The starting design is an antibody Fv that sits across several loops and strands of the putative beta-lactamase-inhibitor-like PepSY-like domain-containing protein from Bergeyella zoohelcum. All structures and outcomes here are computed predictions, and none comes from an experiment.

Target: MKKILITAMTLFVGVIFGQEGPIGFNQLPKNAQSFVNKYFGKGVVSTVIRDKEVSKIDYKVIMKDGTKITFDGRGNWDDVETKGYSVPAALIPVSIRNYVAQNYKGIQIVGIDKESYKYKIELSNRMDLEFNKQGKFIKIGD

Starting design: VH: QVQLVQSGAEVKKPGASVKVSCKAFGYTFTLYNIHWVRQAPGQGLEWVGWIYPLSGHTRYAQKFQGRVTMTRDTSISTAYMELSRLRSDDTAVYYCARMDVKLGYALDSWGQGTMVTVSS VL: DIQMTQSPSSVSASVGDRVTIACQASQYIDNDLNWYQQRPGKAPQLLIYAASRLQSGVPSRFSGSGSGTDFTLTINSLQPEDFATYYCQQDYTKRYTFGGGTKLEIK

The predicted pose of the binder on its target:
Amino acid sequence: MKKILITAMTLFVGVIFGQEGPIGFNQLPKNAQSFVNKYFGKGVVSTVIRDKEVSKIDYKVIMKDGTKITFDGRGNWDDVETKGYSVPAALIPVSIRNYVAQNYKGIQIVGIDKESYKYKIELSNRMDLEFNKQGKFIKIGD
Amino acid sequence: QVQLVQSGAEVKKPGASVKVSCKAFGYTFTLYNIHWVRQAPGQGLEWVGWIYPLSGHTRYAQKFQGRVTMTRDTSISTAYMELSRLRSDDTAVYYCARMDVKLGYALDSWGQGTMVTVSS
Amino acid sequence: DIQMTQSPSSVSASVGDRVTIACQASQYIDNDLNWYQQRPGKAPQLLIYAASRLQSGVPSRFSGSGSGTDFTLTINSLQPEDFATYYCQQDYTKRYTFGGGTKLEIK
Repeated sequence: MKKILITAMTLFVGVIFGQEGPIGFNQLPKNAQSFVNKYFGKGVVSTVIRDKEVSKIDYKVIMKDGTKITFDGRGNWDDVETKGYSVPAALIPVSIRNYVAQNYKGIQIVGIDKESYKYKIELSNRMDLEFNKQGKFIKIGD
Repeated sequence: QVQLVQSGAEVKKPGASVKVSCKAFGYTFTLYNIHWVRQAPGQGLEWVGWIYPLSGHTRYAQKFQGRVTMTRDTSISTAYMELSRLRSDDTAVYYCARMDVKLGYALDSWGQGTMVTVSS
Repeated sequence: DIQMTQSPSSVSASVGDRVTIACQASQYIDNDLNWYQQRPGKAPQLLIYAASRLQSGVPSRFSGSGSGTDFTLTINSLQPEDFATYYCQQDYTKRYTFGGGTKLEIK
């Protein structure tokens, strides 16, 4: 199915039949709202998108600076990507922060994706690293 | 101030290889990816790939996979691009450029370009 | 790979004119789009990054806009030094791609 690109001015494009569509910030799960305010509250929210599929709902928050945060249907974050600055340190397991600091001196962590069995970490040199859920390095990603 | 200085023009026959150098000045060479971009005469810009100088990790455009090798010598702050099995349509100016994450991963400093001519 | 389509391929304009150059990505790329100016015989120079942010030293008559798939470079009140070729380029993926370029010529 062709994706419908949603902007504020396209809300009248008929009914959004549970695919992707903009929503208000207050329509996010409360814990997702709190997360954005706590870690990104100095930023300006540009767009909030609800992505509804047959069996699950996801939310995306796009900040004006290009930072993107993805939440599951319960409002738990699973992906943070920033532009031009480090992901807030509190979102990165200590062992992963230490590994990057030791092995990639002067390089920032600009993305973290929490998968069911691993963390995927994006570095500011465009490399990806993979760690297990205990924070131990697995490999350089593709 | 950041400066990238490239090696001089090259003339090659089809089937040969060429190795272009890019020496960096005015910044910490190992912290910034070096990209290579080429431009055939009268044509647009074409991205070739990048190298992360500290580890030597690379990413190449699919078109050049198997024919291009990017390397570096950190002791002299120099990146290299080698293109093998040259053919006439590889005739181009080859640029190196530095990536800066603070500029949205844009290429903020460019070398002067190296003309590579492939002719029989 | 993400294809970048620029239009028009060339444009003729006069000093003082306003010119708009379009760039379209084959998929959603957030605001991960850069604009470069290349004068004849010179290396490209960065003008705009992150779709709308001006590089240091770039005159304010240049502006960029857009997000997602559709992007625009606007030059207000053209000056003689603005006659050059302009390229858009995406950095959304680790494999960069450039648009085909737009040559801006003096009328």

Binder residues carry H: (heavy) or L: (light), target residues have no prefix, and numbering is sequential along each chain.

Arg126 lies at the center, flanked by H:Trp50, H:Met99, H:Tyr105 and L:Lys94, with a hydrogen bond to L:Tyr96 and a backbone hydrogen bond to L:Asp91. H:Asn33 bonds to the Asn125 backbone, while H:Tyr52 rests against Tyr104, Ile107, Asn125 and Met127. Salt bridges join L:Asp32 to Lys83 and L:Lys94 to Asp128.

Variant 1 combines H:Asn33Glu, H:Tyr105Asn, L:Asp32Asn and L:Tyr92Phe, and predicted affinity is far lower. It cannot be placed reliably on the target. Losing the ring beside Arg126 and the charge facing Lys83 may both contribute.

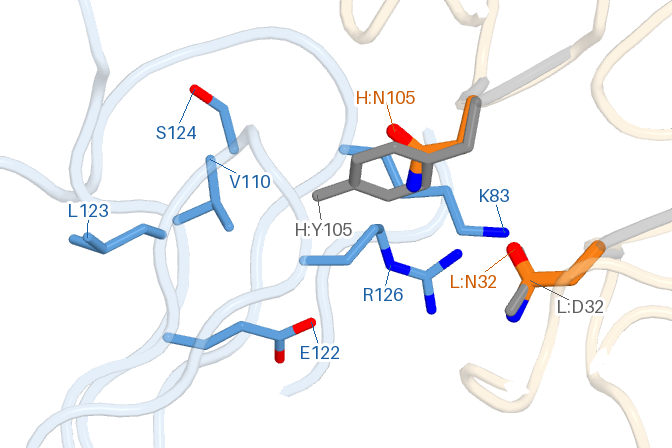
H:Tyr105Asn and L:Asp32Asn are overlaid on the earlier pose near Lys83, Ser124 and Arg126, with old side chains gray, new ones orange and target residues blue. The close-ups each come from a single predicted structure, whose polar contacts are dashed; the discussion ignores those that don't recur across predictions.

Variant 2, with H:Asn33Ser, H:Arg59Tyr, H:Met99Glu and L:Asp30Asn, is predicted to be very damaging. No dependable pose emerges. Serine may be too short to reach the Asn125 backbone, and glutamate puts a charge where methionine lay against Asn125 and Arg126.

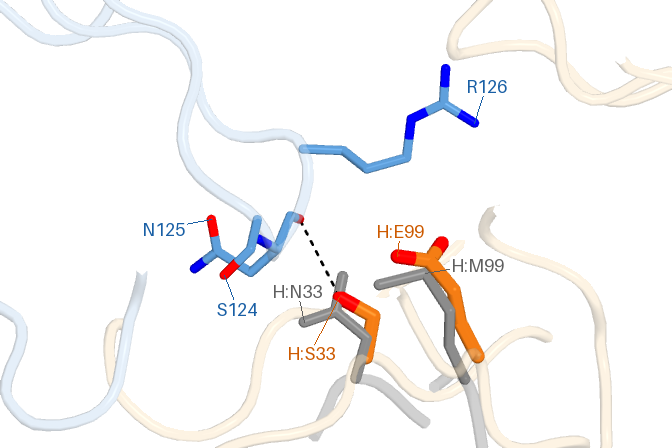
H:Met99Glu and H:Asn33Ser are shown with Ser124, Asn125 and Arg126.

Variant 3 carries H:Asn33Ile, H:Trp50Ser, H:Tyr105Met and L:Tyr96His and is far inferior by the score. Its placement is uncertain. Isoleucine's side chain cannot hydrogen-bond to Asn125, and the other changes all replace aromatic partners of Arg126.

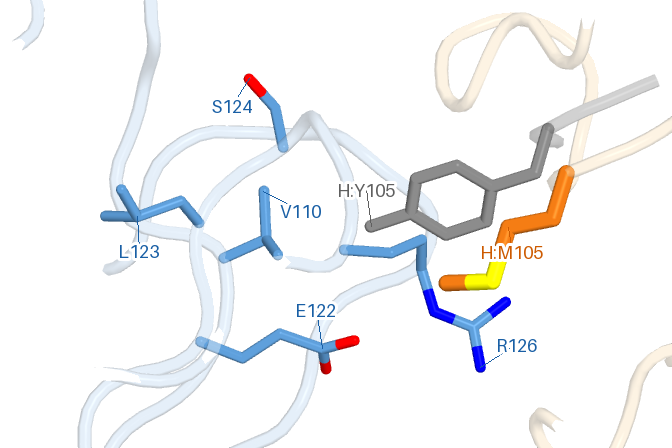
H:Tyr105Met is shown near Val110, Ser124 and Arg126.

In variant 4, H:Tyr52Phe, H:His57Phe, H:Asp100Asn and L:Tyr96Trp leave predicted affinity about the same, so the start remains the working design. H:Phe57 reaches Ile140 as well as Met127, but H:Phe52 loses Tyr104 and Met127, and L:Trp96 gives up the hydrogen bond to Arg126. Gains and losses may cancel. Neither residue at H:100 steadily touches the target.

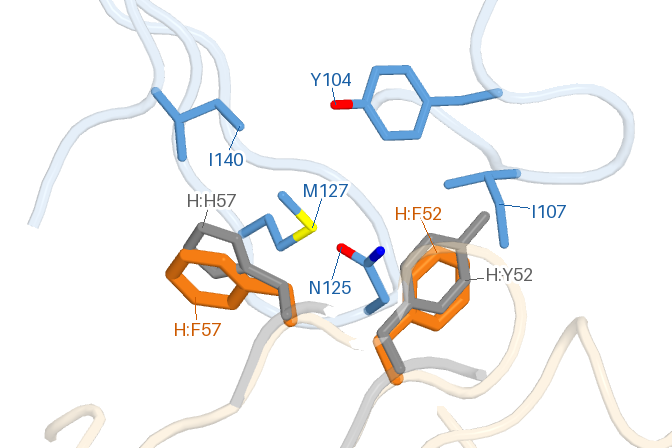
H:Tyr52Phe and H:His57Phe appear with Tyr104, Ile107, Met127 and Ile140.

Variant 5 makes the single change L:Asp91Ser, which is predicted to be advantageous and enters the working design. The backbone bond to Arg126 persists, as it needs no carboxylate. Elsewhere, L:Asp30 gains a salt bridge to Lys83 and H:Val101 meets Gly84, while H:Tyr105 leaves Ser124. The smaller, neutral side chain may let neighboring loops settle differently.

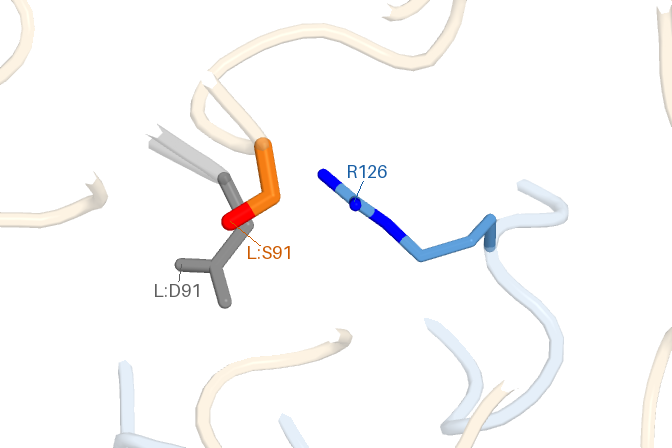
L:Asp91Ser is shown beside Arg126.

Variant 6, L:Asp30Trp, has much lower predicted affinity. Tryptophan lies against Ile62 and Lys68, but the aspartate's salt bridges to Lys68 and Lys83 disappear, as does the H:Val101 contact with Gly84. Nonpolar bulk seems a poor substitute for charge between these lysines.

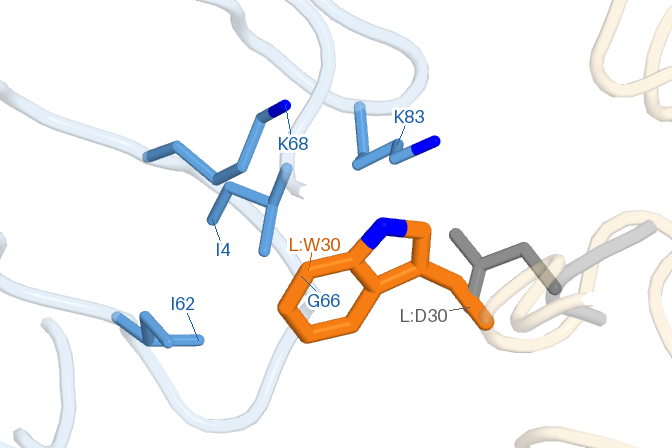
L:Asp30Trp appears with Ile62, Lys68 and Lys83.

In variant 7, L:Asn31Gln is predicted to be tolerated, without gain, and is not kept. The longer amide loses the hydrogen bond to Lys83. That bond appears dispensable, perhaps because L:Asp30 and L:Asp32 already hold the lysine.

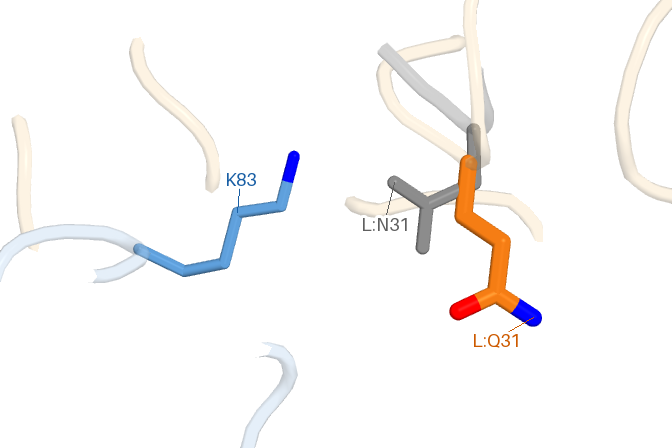
L:Asn31Gln is shown with Lys83.

Variant 8 brings together H:Tyr52Phe, H:Val101Asn, L:Asn31Asp and L:Tyr92Ser, and is about level by the score. H:Asn101 hydrogen-bonds to Gln108 and the Gly84 backbone, and L:Asp31 turns a hydrogen bond with Lys83 into a salt bridge, while H:Phe52 loses Met127. The new polar contacts may only repay the cost of displacing water. The working design stands.

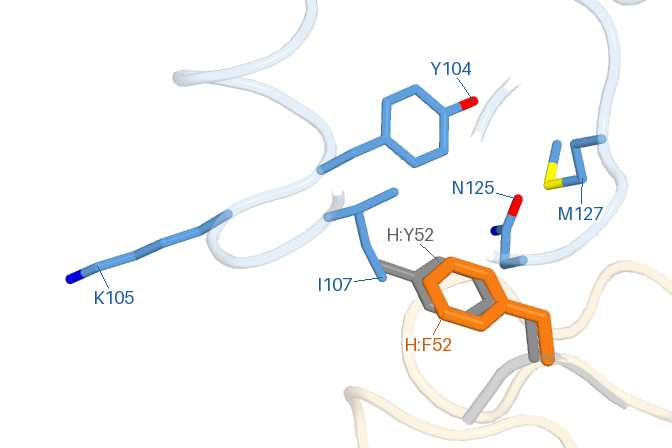
H:Tyr52Phe is drawn with Tyr104, Ile107, Asn125 and Met127.

Variant 9, with H:Tyr52Phe, H:His57Phe, H:Arg59Tyr and H:Lys102Asn, is superior by the score and becomes the working design. H:Phe57 again spans Met127 and Ile140, a nonpolar patch suited to a phenyl ring. H:Tyr59 drops the arginine's faint contacts with Gly141 and Asp142, and H:Asn102 lacks the lysine's bonds to Gly84 and Gln108. The added packing may help, but both phenylalanines also occur in variant 4, and no single change can be credited.

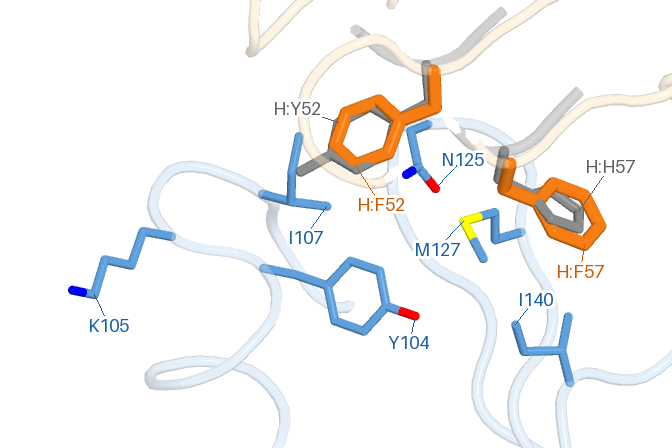
H:Tyr52Phe and H:His57Phe are shown near Tyr104, Ile107, Met127 and Ile140.

With H:Trp50Leu, H:Phe52Leu, H:Phe57Ile and L:Ser91Glu, variant 10 has far lower predicted affinity. The Fv shifts: H:Leu50 loses Arg126 and Met127, H:Leu52 trades Tyr104, Ile107 and Asn125 for Met127, and H:Ile57 only grazes its patch. New salt bridges from L:Glu91 to Lys83 and Arg126 apparently cannot make up for the missing rings.

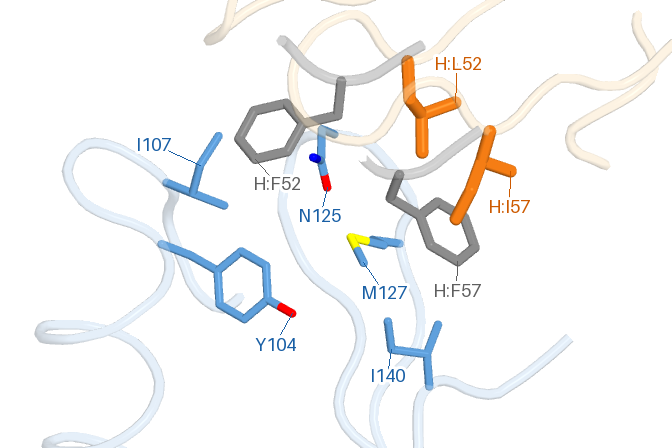
H:Phe52Leu and H:Phe57Ile appear with Tyr104, Ile107, Met127 and Ile140.

Variant 11 introduces H:Leu31Asp, L:Tyr28Glu, L:Asp30Tyr and L:Asp32Glu, a set predicted to be severely damaging. L:Glu32 keeps its bridge to Lys83, but L:Tyr30 merely leans on Lys68, echoing the lost charge pairing of variant 6. The contacts of H:Leu31 with Gly106 and L:Tyr28 with Ile6 also go.

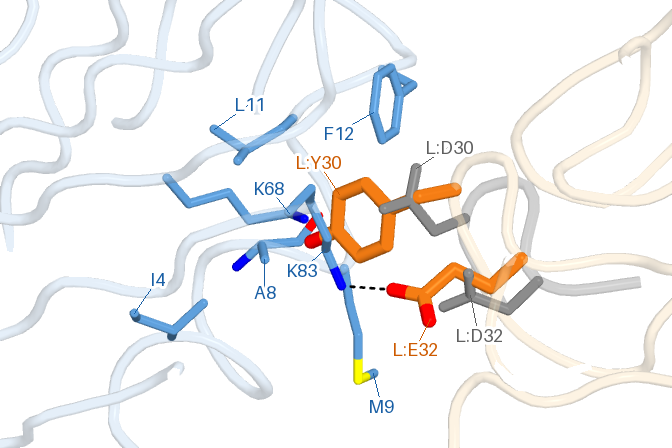
L:Asp30Tyr and L:Asp32Glu are shown with Ile4, Lys68 and Lys83.

Variant 12, H:Tyr105Thr alone, is far inferior by the score. Threonine still touches Arg126, yet L:Tyr96 loses its hydrogen bond to that arginine. The large ring probably helps hold Arg126 in position for its other partners.

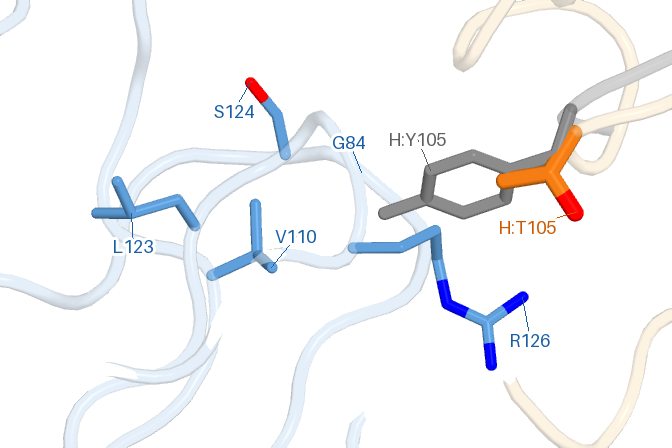
H:Tyr105Thr is drawn near Gly84, Ser124 and Arg126.

Variant 13 pairs H:Leu31Ile with L:Thr93Ala; predicted affinity is essentially unchanged, and neither is kept. Isoleucine brushes Lys105, Gly106 and Ile107 where leucine sat against Gly106, and either residue at L:93 only skims Arg126. Both positions look peripheral.

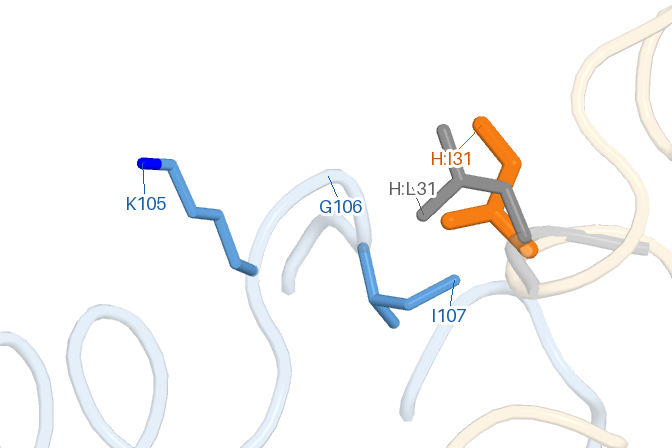
H:Leu31Ile appears with Lys105, Gly106 and Ile107.

In variant 14, H:Met99Ser and L:Ser91Asp give lower predicted affinity. H:Ser99 falls short of Asn125 and Arg126, and the L:Tyr96 bond to Arg126 is lost. Because this also undoes variant 5, the methionine's share of the effect is unclear.

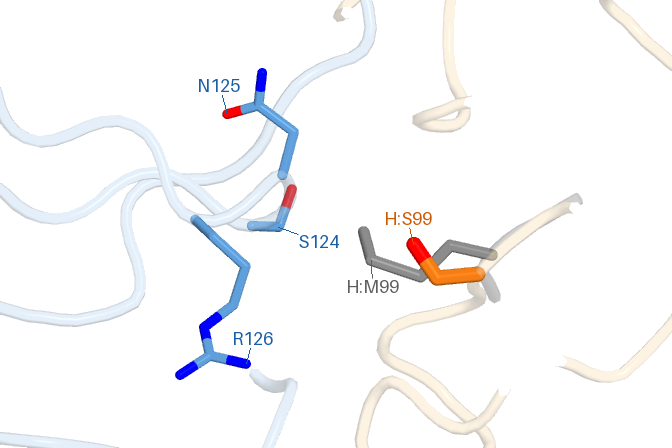
H:Met99Ser is shown with Ser124, Asn125 and Arg126.

Variant 15 contains H:Trp50Ser, H:Val101Thr, L:Ser91Tyr and L:Thr93Gln and is predicted to be very damaging. H:Ser50 no longer reaches Arg126 or Met127, and H:Thr101 lets go of Gly84 and Ser124. L:Tyr91 keeps the backbone bond to Arg126 and L:Lys94 gains one, but L:Tyr92 and L:Tyr96 lose their bonds to it, suggesting a looser pocket.

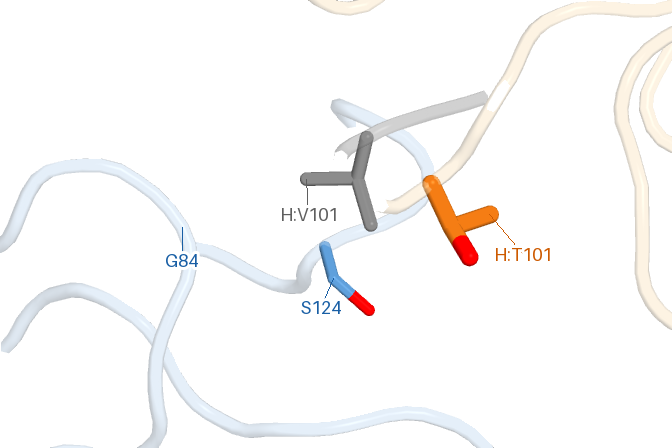
H:Val101Thr is drawn with Gly84 and Ser124.

Variant 16 makes H:Phe52Tyr and H:Leu54Gly; predicted affinity is higher, and both join the working design. Tyrosine covers Tyr104, Ile107 and Asn125 just as phenylalanine does, while glycine gives up leucine's contact with Tyr104. The contacts do not explain the gain.

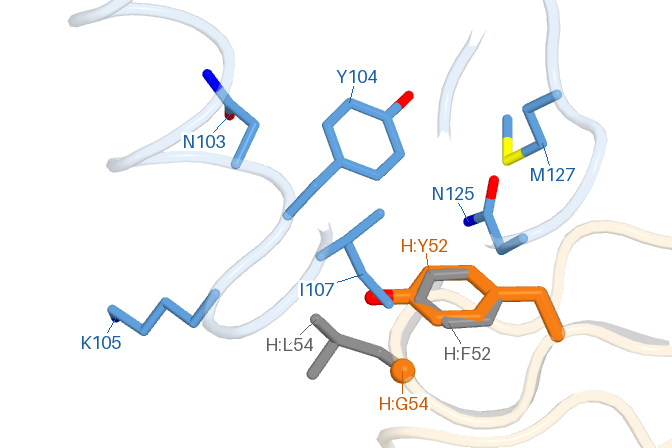
H:Phe52Tyr and H:Leu54Gly appear near Tyr104, Ile107 and Asn125.

Variant 17, with H:Asn33Gln, H:Phe57Leu, H:Asn102Gly and L:Tyr96Ala, is far inferior by the score. Its pose is too uncertain to read. Alanine cannot supply the tyrosine's bond to Arg126, and glutamine may be too long to fit against Asn125.

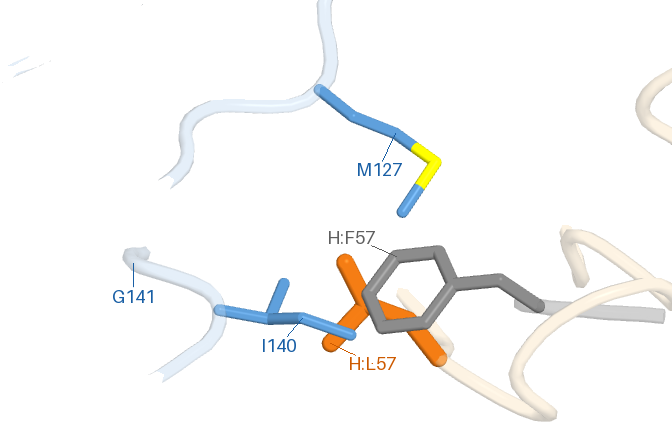
H:Phe57Leu is shown with Met127, Ile140 and Gly141.

The best design overall is variant 16: VH: QVQLVQSGAEVKKPGASVKVSCKAFGYTFTLYNIHWVRQAPGQGLEWVGWIYPGSGFTYYAQKFQGRVTMTRDTSISTAYMELSRLRSDDTAVYYCARMDVNLGYALDSWGQGTMVTVSS VL: DIQMTQSPSSVSASVGDRVTIACQASQYIDNDLNWYQQRPGKAPQLLIYAASRLQSGVPSRFSGSGSGTDFTLTINSLQPEDFATYYCQQSYTKRYTFGGGTKLEIK

It differs from the start by H:Leu54Gly, H:His57Phe, H:Arg59Tyr, H:Lys102Asn and L:Asp91Ser. Its predicted affinity is far higher, and its interface is modelled with confidence.

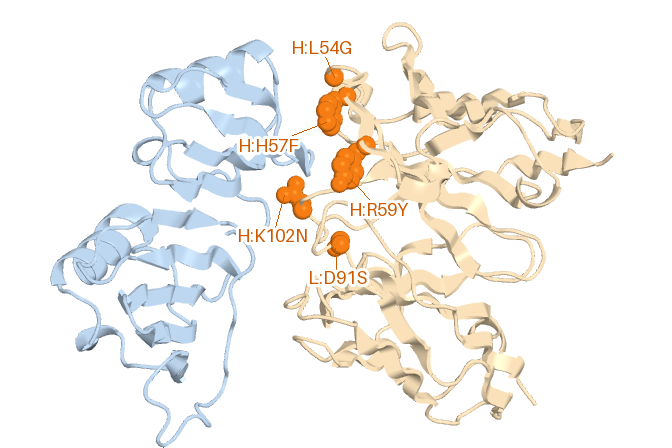
The final complex shows the target in pale blue and the binder in pale orange, with side chains that differ from the start as orange spheres.

Against this target, the predictions favor enclosing Arg126 with large side chains (H:Trp50, H:Met99 and H:Tyr105), a hydrogen bond from L:Tyr96, and a small, neutral serine at L:91. Single changes support H:Tyr105 and L:Ser91 directly, while the rest is inferred from combinations. They also favor acidic residues at L:30 and L:32 for the Lys68 and Lys83 patch, aromatic rings at H:52 and H:57 for Tyr104, Ile107, Met127 and Ile140, and asparagine at H:33 for the Asn125 backbone. Glycine at H:54 is favored alongside H:Tyr52, for reasons that remain unclear.

H:31, L:31 and L:93 appear to accept modest changes. The predictions argue against shrinking the side chains around Arg126, exchanging the heavy chain's interface rings for aliphatic groups, or trading the charge at L:30 for aromatic bulk.